# Side-chain substitutions in a minibinder against a Chitinophagaceae nucleotidyltransferase domain

The site posed a problem of mixed chemistry: a binder had to cover exposed aromatic and aliphatic side chains on a helix while accommodating the acidic residues among them and the polar groups of a neighboring loop and strand. The target was a nucleotidyltransferase domain-containing protein from Chitinophagaceae, and the sequence used may represent one domain of it. All structures and binding effects described here were computed, and none was measured.

Target sequence: MTTQQTQILSQIKQSILAIDNNADVLLFGSRARGDFKEDSDWDILVLTENLVDNNLKRNISDNLFYLELDNAIAISTVIVNKKNWADNFKGYPLFFEVKKDGFYI

Starting binder sequence: SIKERAKEYVDKILDLDFENTSIETIKEQVKSILPPPDAELFDLMKEVIEMLNKNPDYLKKHRQHVKRILIKIIKDYIEEKENQ

Predicted complex (target, then binder):
Amino acid sequence: MTTQQTQILSQIKQSILAIDNNADVLLFGSRARGDFKEDSDWDILVLTENLVDNNLKRNISDNLFYLELDNAIAISTVIVNKKNWADNFKGYPLFFEVKKDGFYI
Amino acid sequence: SIKERAKEYVDKILDLDFENTSIETIKEQVKSILPPPDAELFDLMKEVIEMLNKNPDYLKKHRQHVKRILIKIIKDYIEEKENQ
């Protein structure tokens, strides 16, 4: 993983933690696998202690947009409650993808 | 600020109905999204807008790629304005 990728991931993490300071933040998808193109998305899973509502989603999206603009990148987030993730997502393709190739940032 | 307006521009452009709307109407809608002081962005985005209209499924299949293209155009625009 390059220095530039590490810096961007650190900035993504800090932008999310500024809104939701107890969240777990994971990278998944092509950038986690290493088979990405330069213009590939940054696929981010946010596991929150909080209720997932439109305010949380909007606040995270708004804060990440400045990073997207500064670096000319697109960030895709999936926001899930930690308990819901653990209890109800184990049968879904996303859960297996994150378990296989994802990692905490 | 330009950065605050930029998110609204990107979100609104990505939500346009390129598939079912004529290129003339799409261009009018984009101009309405990009009022002064940022009207110059229309000329910078024109080729992307025409490509999306010509390729109606592209935005559906590659939404985040289109988002990145729009962001890059806006980033370059902001940098040019800050250097004046």

The 84-residue minibinder met the target through helices 1 and 4. Helix 1 lay against the target helix bearing Phe65 and Leu69, while helix 4 reached from those residues to the strand containing Ala74 to Ser76. Each trial altered the working design, meaning the best design so far, and was compared with it.

## Trial 1: K46A + Q64M

Binder Lys46, on helix 3, had no steady contact with the target. Gln64, on helix 4, rested against target Asp41 and hydrogen-bonded to Ser76 and the backbone of Ile75. Replacing them with alanine and methionine was strongly disfavored by the calculation. The variant could not be placed reliably on the target, and this trial alone could not separate the two effects.

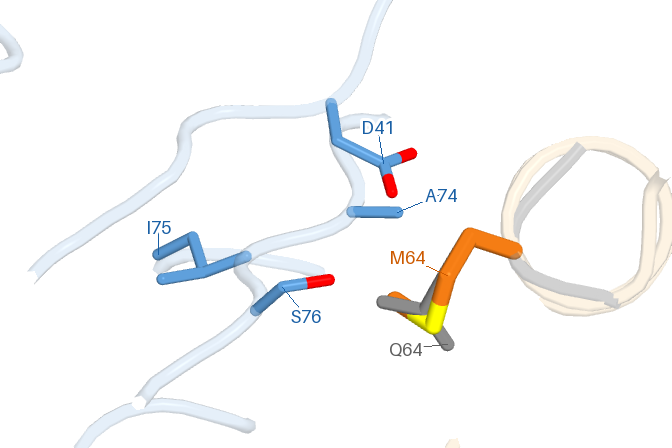
Q64M overlaid on the earlier pose, with the old side chain gray, the new one orange, and target Asp41, Ala74, Ile75 and Ser76 blue. These views use one predicted model apiece and draw its polar contacts as dashes; a bond that most other predictions lack is treated as absent in the text.

## Trial 2: A6L + K75R

Ala6, on binder helix 1, touched target Phe65, and Lys75, on helix 4, lay across target Leu69, Asp70 and Ala72. Enlarging both was predicted to impair binding severely. No dependable binding geometry emerged. Crowding at either position was a possible cause.

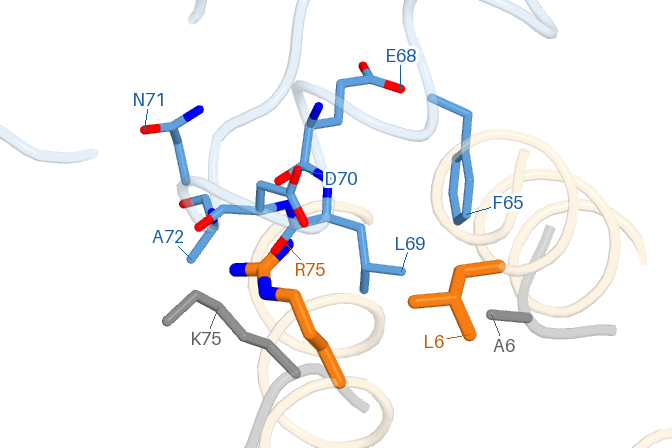
A6L and K75R superimposed on the earlier pose, near target Phe65, Leu69, Asp70 and Ala72.

## Trial 3: E4Q + K67Y

Binder Glu4, on helix 1, only grazed target Tyr66, whereas Lys67, on helix 4, formed a salt bridge with target Glu68. The calculation heavily disfavored the neutral replacements and left the binder's placement uncertain. Tyrosine cannot supply the positive charge for that bridge, a plausible cost, although E4Q may also have contributed.

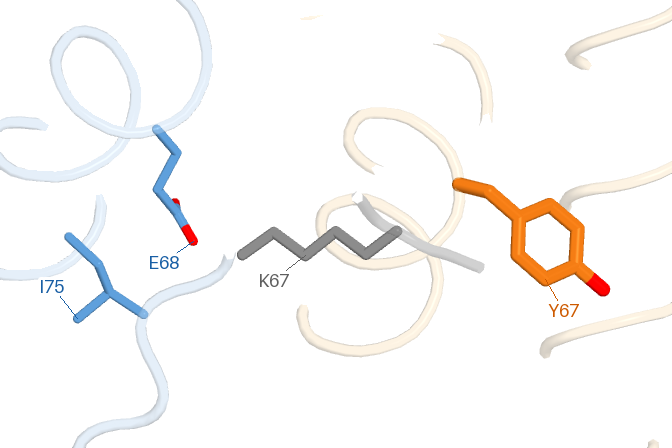
K67Y beside target Glu68 and Ile75.

## Trial 4: K3R

Lys3, near the start of binder helix 1, lay against target Tyr66 and Leu69 and paired with Asp70. Arginine in its place was predicted to impair binding greatly. The charge was conserved, but the modelled complex was too uncertain for its contacts to explain the loss.

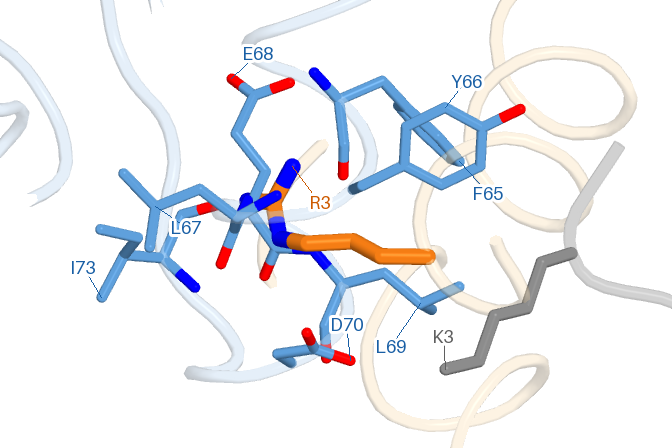
K3R overlaid on the earlier pose, among target residues including Tyr66, Leu69 and Asp70.

## Trial 5: K72R

Binder Lys72, on helix 4, contacted Ala72 in a target loop. The exchange for arginine was strongly disfavored by the calculation, and no reliable arrangement of the two chains was found. The broader guanidinium group may have fitted poorly against the loop.

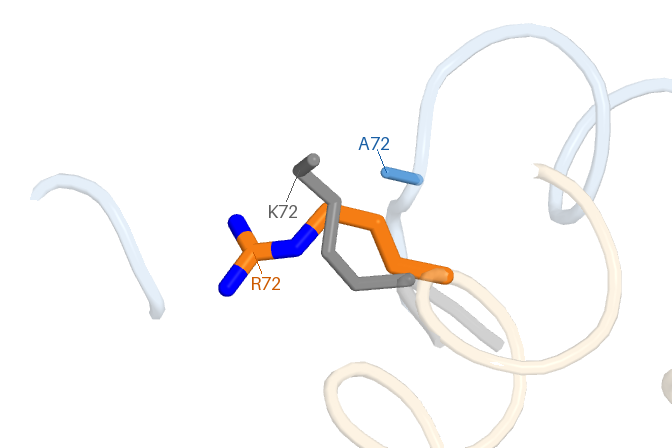
K72R placed on the earlier pose, next to target Ala72.

## Trial 6: K7R + Q64S

Lys7, on binder helix 1, touched target Phe65 and formed a salt bridge with Asp62, while binder Gln64 hydrogen-bonded to the target strand. Together, the substitutions were predicted to impair binding. Arg7 kept the old contacts and added hydrogen bonds to target Ser61, but came close to the positive charge of target Arg58. Ser64 hydrogen-bonded to target Asp41 and no longer reached the strand. Repulsion, lost strand contact or both may have outweighed the new bonds.

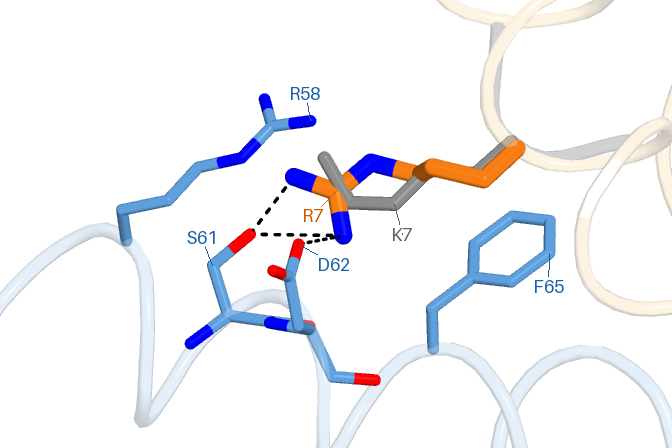
K7R with target Arg58, Ser61, Asp62 and Phe65.

## Trial 7: K3L + I71F

Binder Lys3 supplied the salt bridge to target Asp70, and Ile71, on helix 4, sat centrally among target Phe65, Glu68 and Leu69. The calculation disfavored leucine and phenylalanine here by a wide margin, yielding no trustworthy complex. Leucine removed a charge partner and the rigid ring may have overfilled the center, but neither effect was isolated.

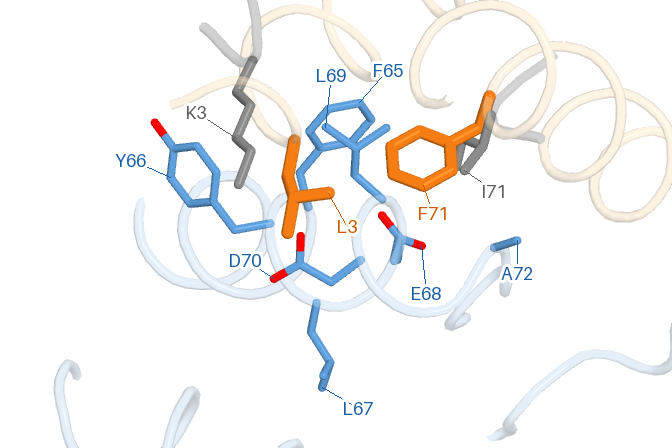
K3L and I71F overlaid on the earlier pose, facing target Phe65, Tyr66, Glu68, Leu69 and Asp70.

## Trial 8: K72P

Proline replaced binder Lys72, the neighbor of target Ala72. It was predicted to impair binding severely, and its contacts could not be assigned with confidence. Proline lacks the amide hydrogen needed for helical hydrogen bonding and may have distorted helix 4. Since arginine also fared poorly, the fit of lysine itself may have mattered too.

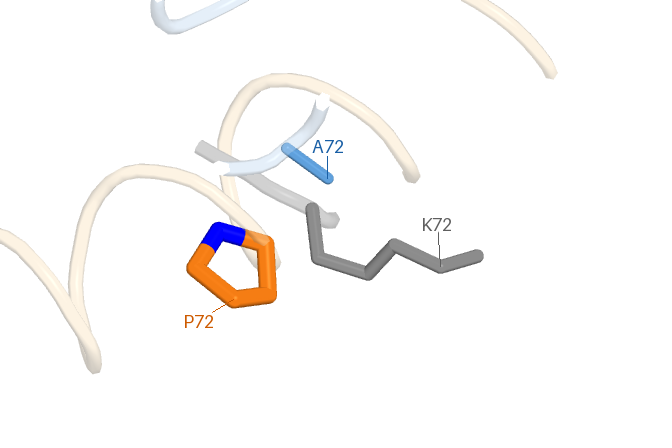
K72P opposite target Ala72.

## Trial 9: Q64M

Binder Gln64, which touched target Asp41 and hydrogen-bonded to Ile75 and Ser76, was changed alone to methionine. The substitution was favored by the calculation and entered the working design. Met64 gave up the hydrogen bonds and settled against target Asp41, Ala74, Ile75 and Ser76. A long, flexible, nonpolar chain probably covered this surface at a lower cost in shedding water. The contrast with trial 1 implicated K46A in that loss, for reasons the contacts did not reveal.

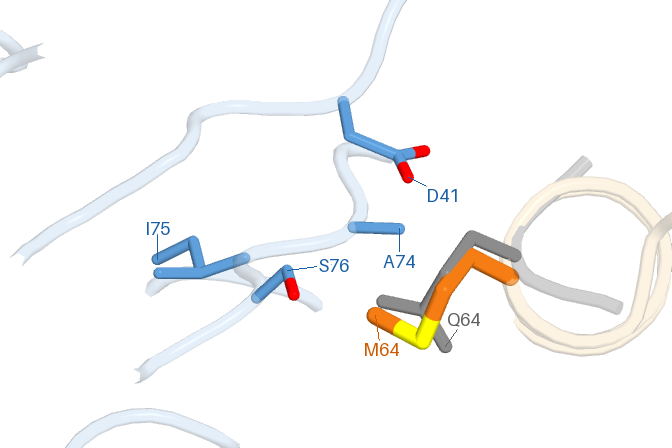
Q64M against target Asp41, Ala74, Ile75 and Ser76.

## Trial 10: A6I + M64Y

In the new working design, Ala6 still met target Phe65, and Met64 covered target Asp41 and the strand. Introducing isoleucine and tyrosine was predicted to impair binding greatly. The binder's position became uncertain. Either a branched side chain beside Phe65 or a stiff ring against the strand could have been hard to accommodate.

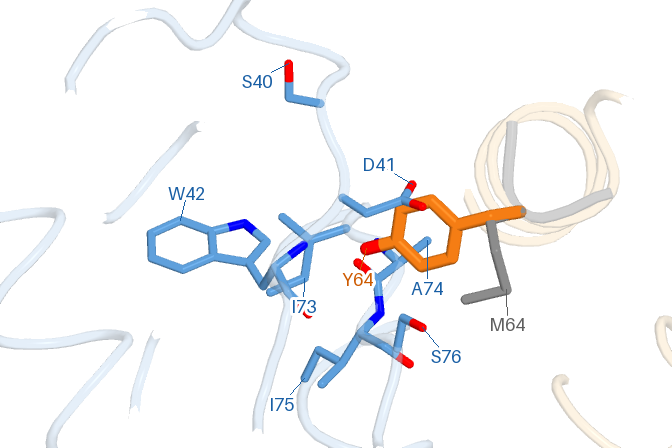
M64Y superimposed on the earlier pose, near target Asp41, Trp42, Ala74, Ile75 and Ser76.

## Trial 11: A6F

Binder Ala6, whose methyl group touched target Phe65, became phenylalanine. The calculation strongly disfavored the change. Phe6 still contacted Phe65, so the contacts alone did not account for the result. Taken with the variants carrying leucine and isoleucine, it suggested that a small residue here let the helices approach closely.

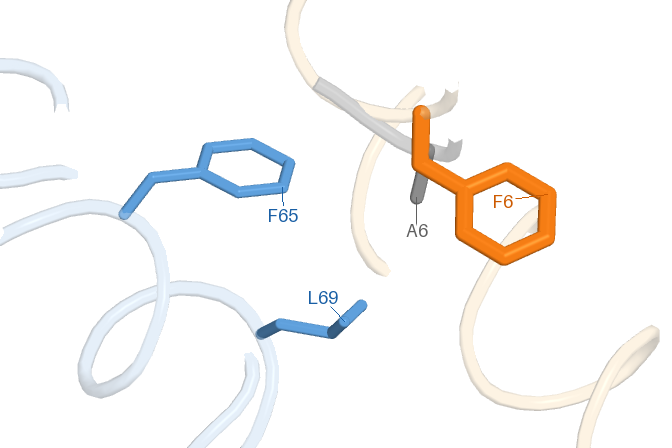
A6F with target Phe65 and Leu69.

## Trial 12: K67R + K75A

Binder Lys67 paired with target Glu68, and binder Lys75 covered target Leu69, Asp70 and Ala72. Changing them to arginine and alanine was predicted to impair binding sharply, with no well-defined complex. Alanine probably left part of that surface uncovered, although arginine might also have disturbed the salt bridge.

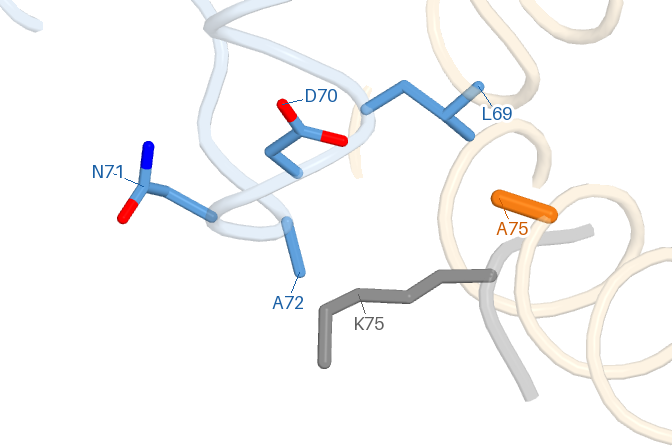
K75A overlaid on the earlier pose, beside target Leu69, Asp70, Asn71 and Ala72.

## Trial 13: K67R + R68P

Next to Lys67 and its bridge to target Glu68, binder Arg68 touched target Asp39 and Ile73 and hydrogen-bonded to the backbone of Ala72. The double substitution was heavily disfavored by the calculation. No reliable geometry remained. Proline could not donate that hydrogen bond and may have bent helix 4, but the share due to K67R was again unresolved.

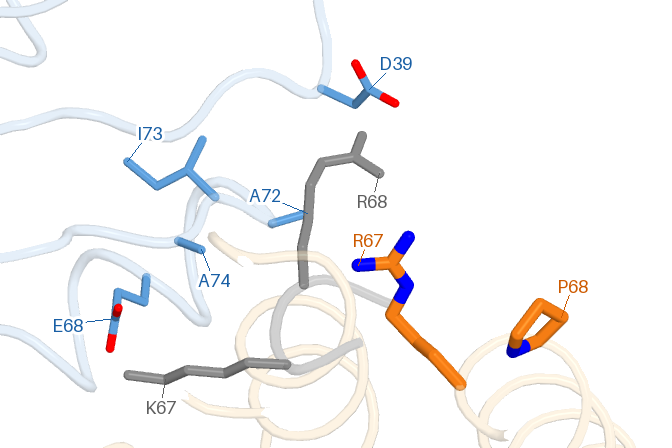
K67R and R68P placed on the earlier pose, with target Asp39, Glu68, Ala72, Ile73 and Ala74.

## Trial 14: K67A

Binder Lys67, the partner of target Glu68, was shortened to alanine. This alone was predicted to impair binding severely and left the docking ambiguous. The salt bridge was probably an important anchor. Variants with tyrosine or arginine here had also fared poorly, consistent with a preference for lysine, although each carried a second substitution.

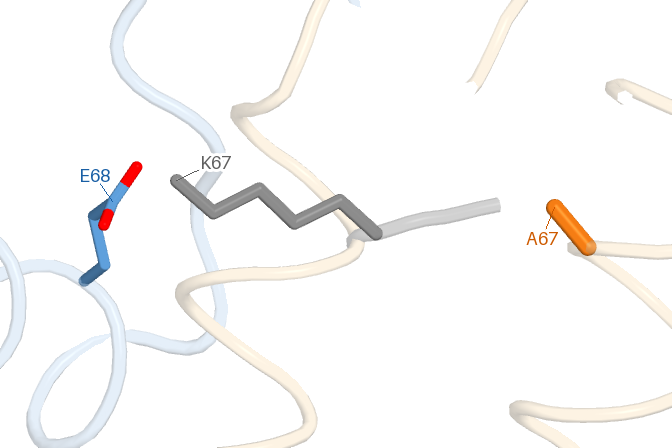
K67A superimposed on the earlier pose, opposite target Glu68.

## Trial 15: I78T

Ile78, toward the end of binder helix 4, rested on target Leu69. Threonine was disfavored by the calculation by a large margin, and the interface could not be modelled confidently. Being smaller and more polar, it probably shielded the leucine less well.

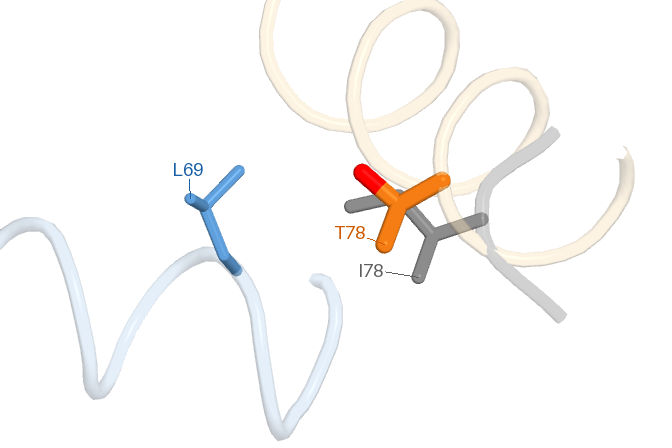
I78T next to target Leu69.

## Trial 16: K3R + I74E

Binder Lys3 contacted target Tyr66, Leu69 and Asp70, and Ile74, on helix 4, also leaned on Leu69. Arginine and glutamate together were predicted to impair binding greatly, giving no credible placement. A carboxylate would plausibly be costly against leucine on an acidic surface, but K3R had been disfavored before, so I74E could not take sole blame.

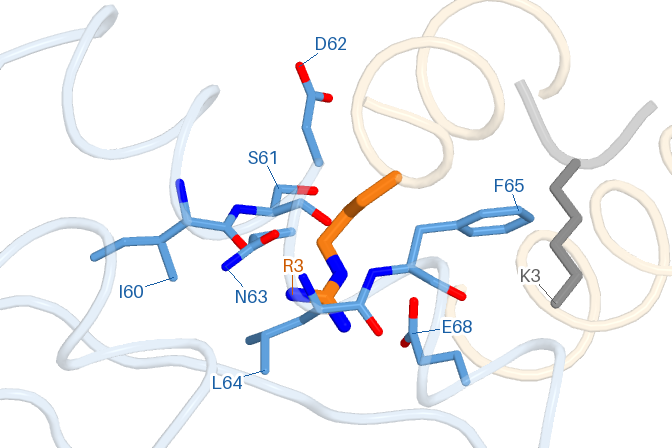
K3R overlaid on the earlier pose, with target residues including Ser61, Asp62, Phe65 and Glu68.

## Trial 17: K3R + H65Q

Binder Lys3 bridged to target Asp70 while lying over Tyr66 and Leu69, and His65, on helix 4, touched target Asp39. The pair of substitutions was predicted to improve binding, and both joined the working design. Arg3 kept the same partners as lysine, whereas Gln65 made no persistent target contact, so the contacts did not explain the gain. Because K3R alone had been strongly disfavored in the starting design, its effect may have depended on Gln65 or Met64, or H65Q may have outweighed its cost.

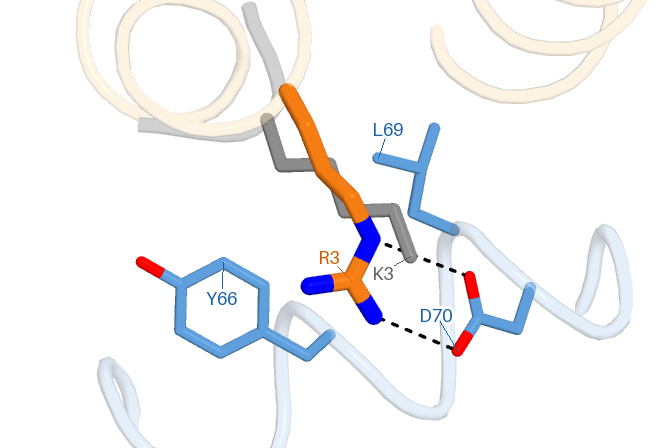
K3R with target Tyr66, Leu69 and Asp70.

## The resulting design

The best design overall came from trial 17 and carried K3R + Q64M + H65Q. It was strongly favored by the calculation over the starting design, and its interface was predicted with confidence.

Final binder sequence: SIRERAKEYVDKILDLDFENTSIETIKEQVKSILPPPDAELFDLMKEVIEMLNKNPDYLKKHRMQVKRILIKIIKDYIEEKENQ

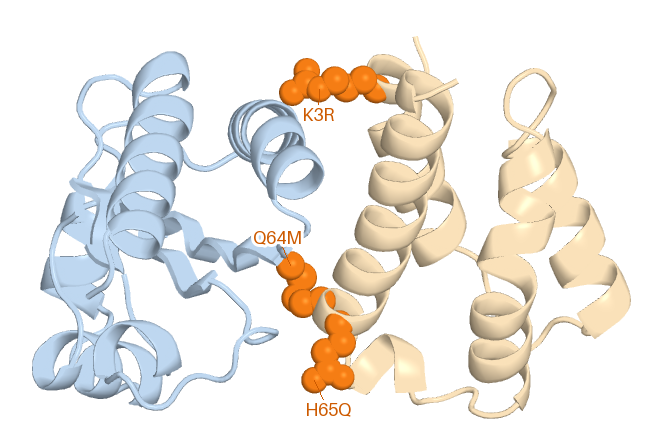
The final complex, with the target pale blue, the binder pale orange, and the side chains from K3R + Q64M + H65Q as orange spheres.

## What this target wants from a binder

The predictions favored a closely fitted nonpolar center. Binder Ala6 and Val10 covered target Phe65, Ile74 and Ile78 covered target Leu69, and Ile71 spanned both. Single substitutions supported a small side chain at position 6 and a hydrophobic one at 78, while the other roles rested mainly on modelled contacts.

Around that center, the favored design placed positive side chains at binder positions 3, 7 and 67, opposite target Asp70, Asp62 and Glu68, respectively. The long chains of binder Arg68, Lys72 and Lys75 lay along the adjoining target loops and helix end. At position 64, methionine against the strand was preferred to hydrogen-bonding glutamine.

The predictions argued against bulk at position 6, a small polar residue at 78, loss of the charge at 67 and proline within helix 4. They also cautioned against treating lysine and arginine as interchangeable: lysine was preferred at binder position 72, and Arg3 appeared in a favored design only alongside Met64 and Gln65.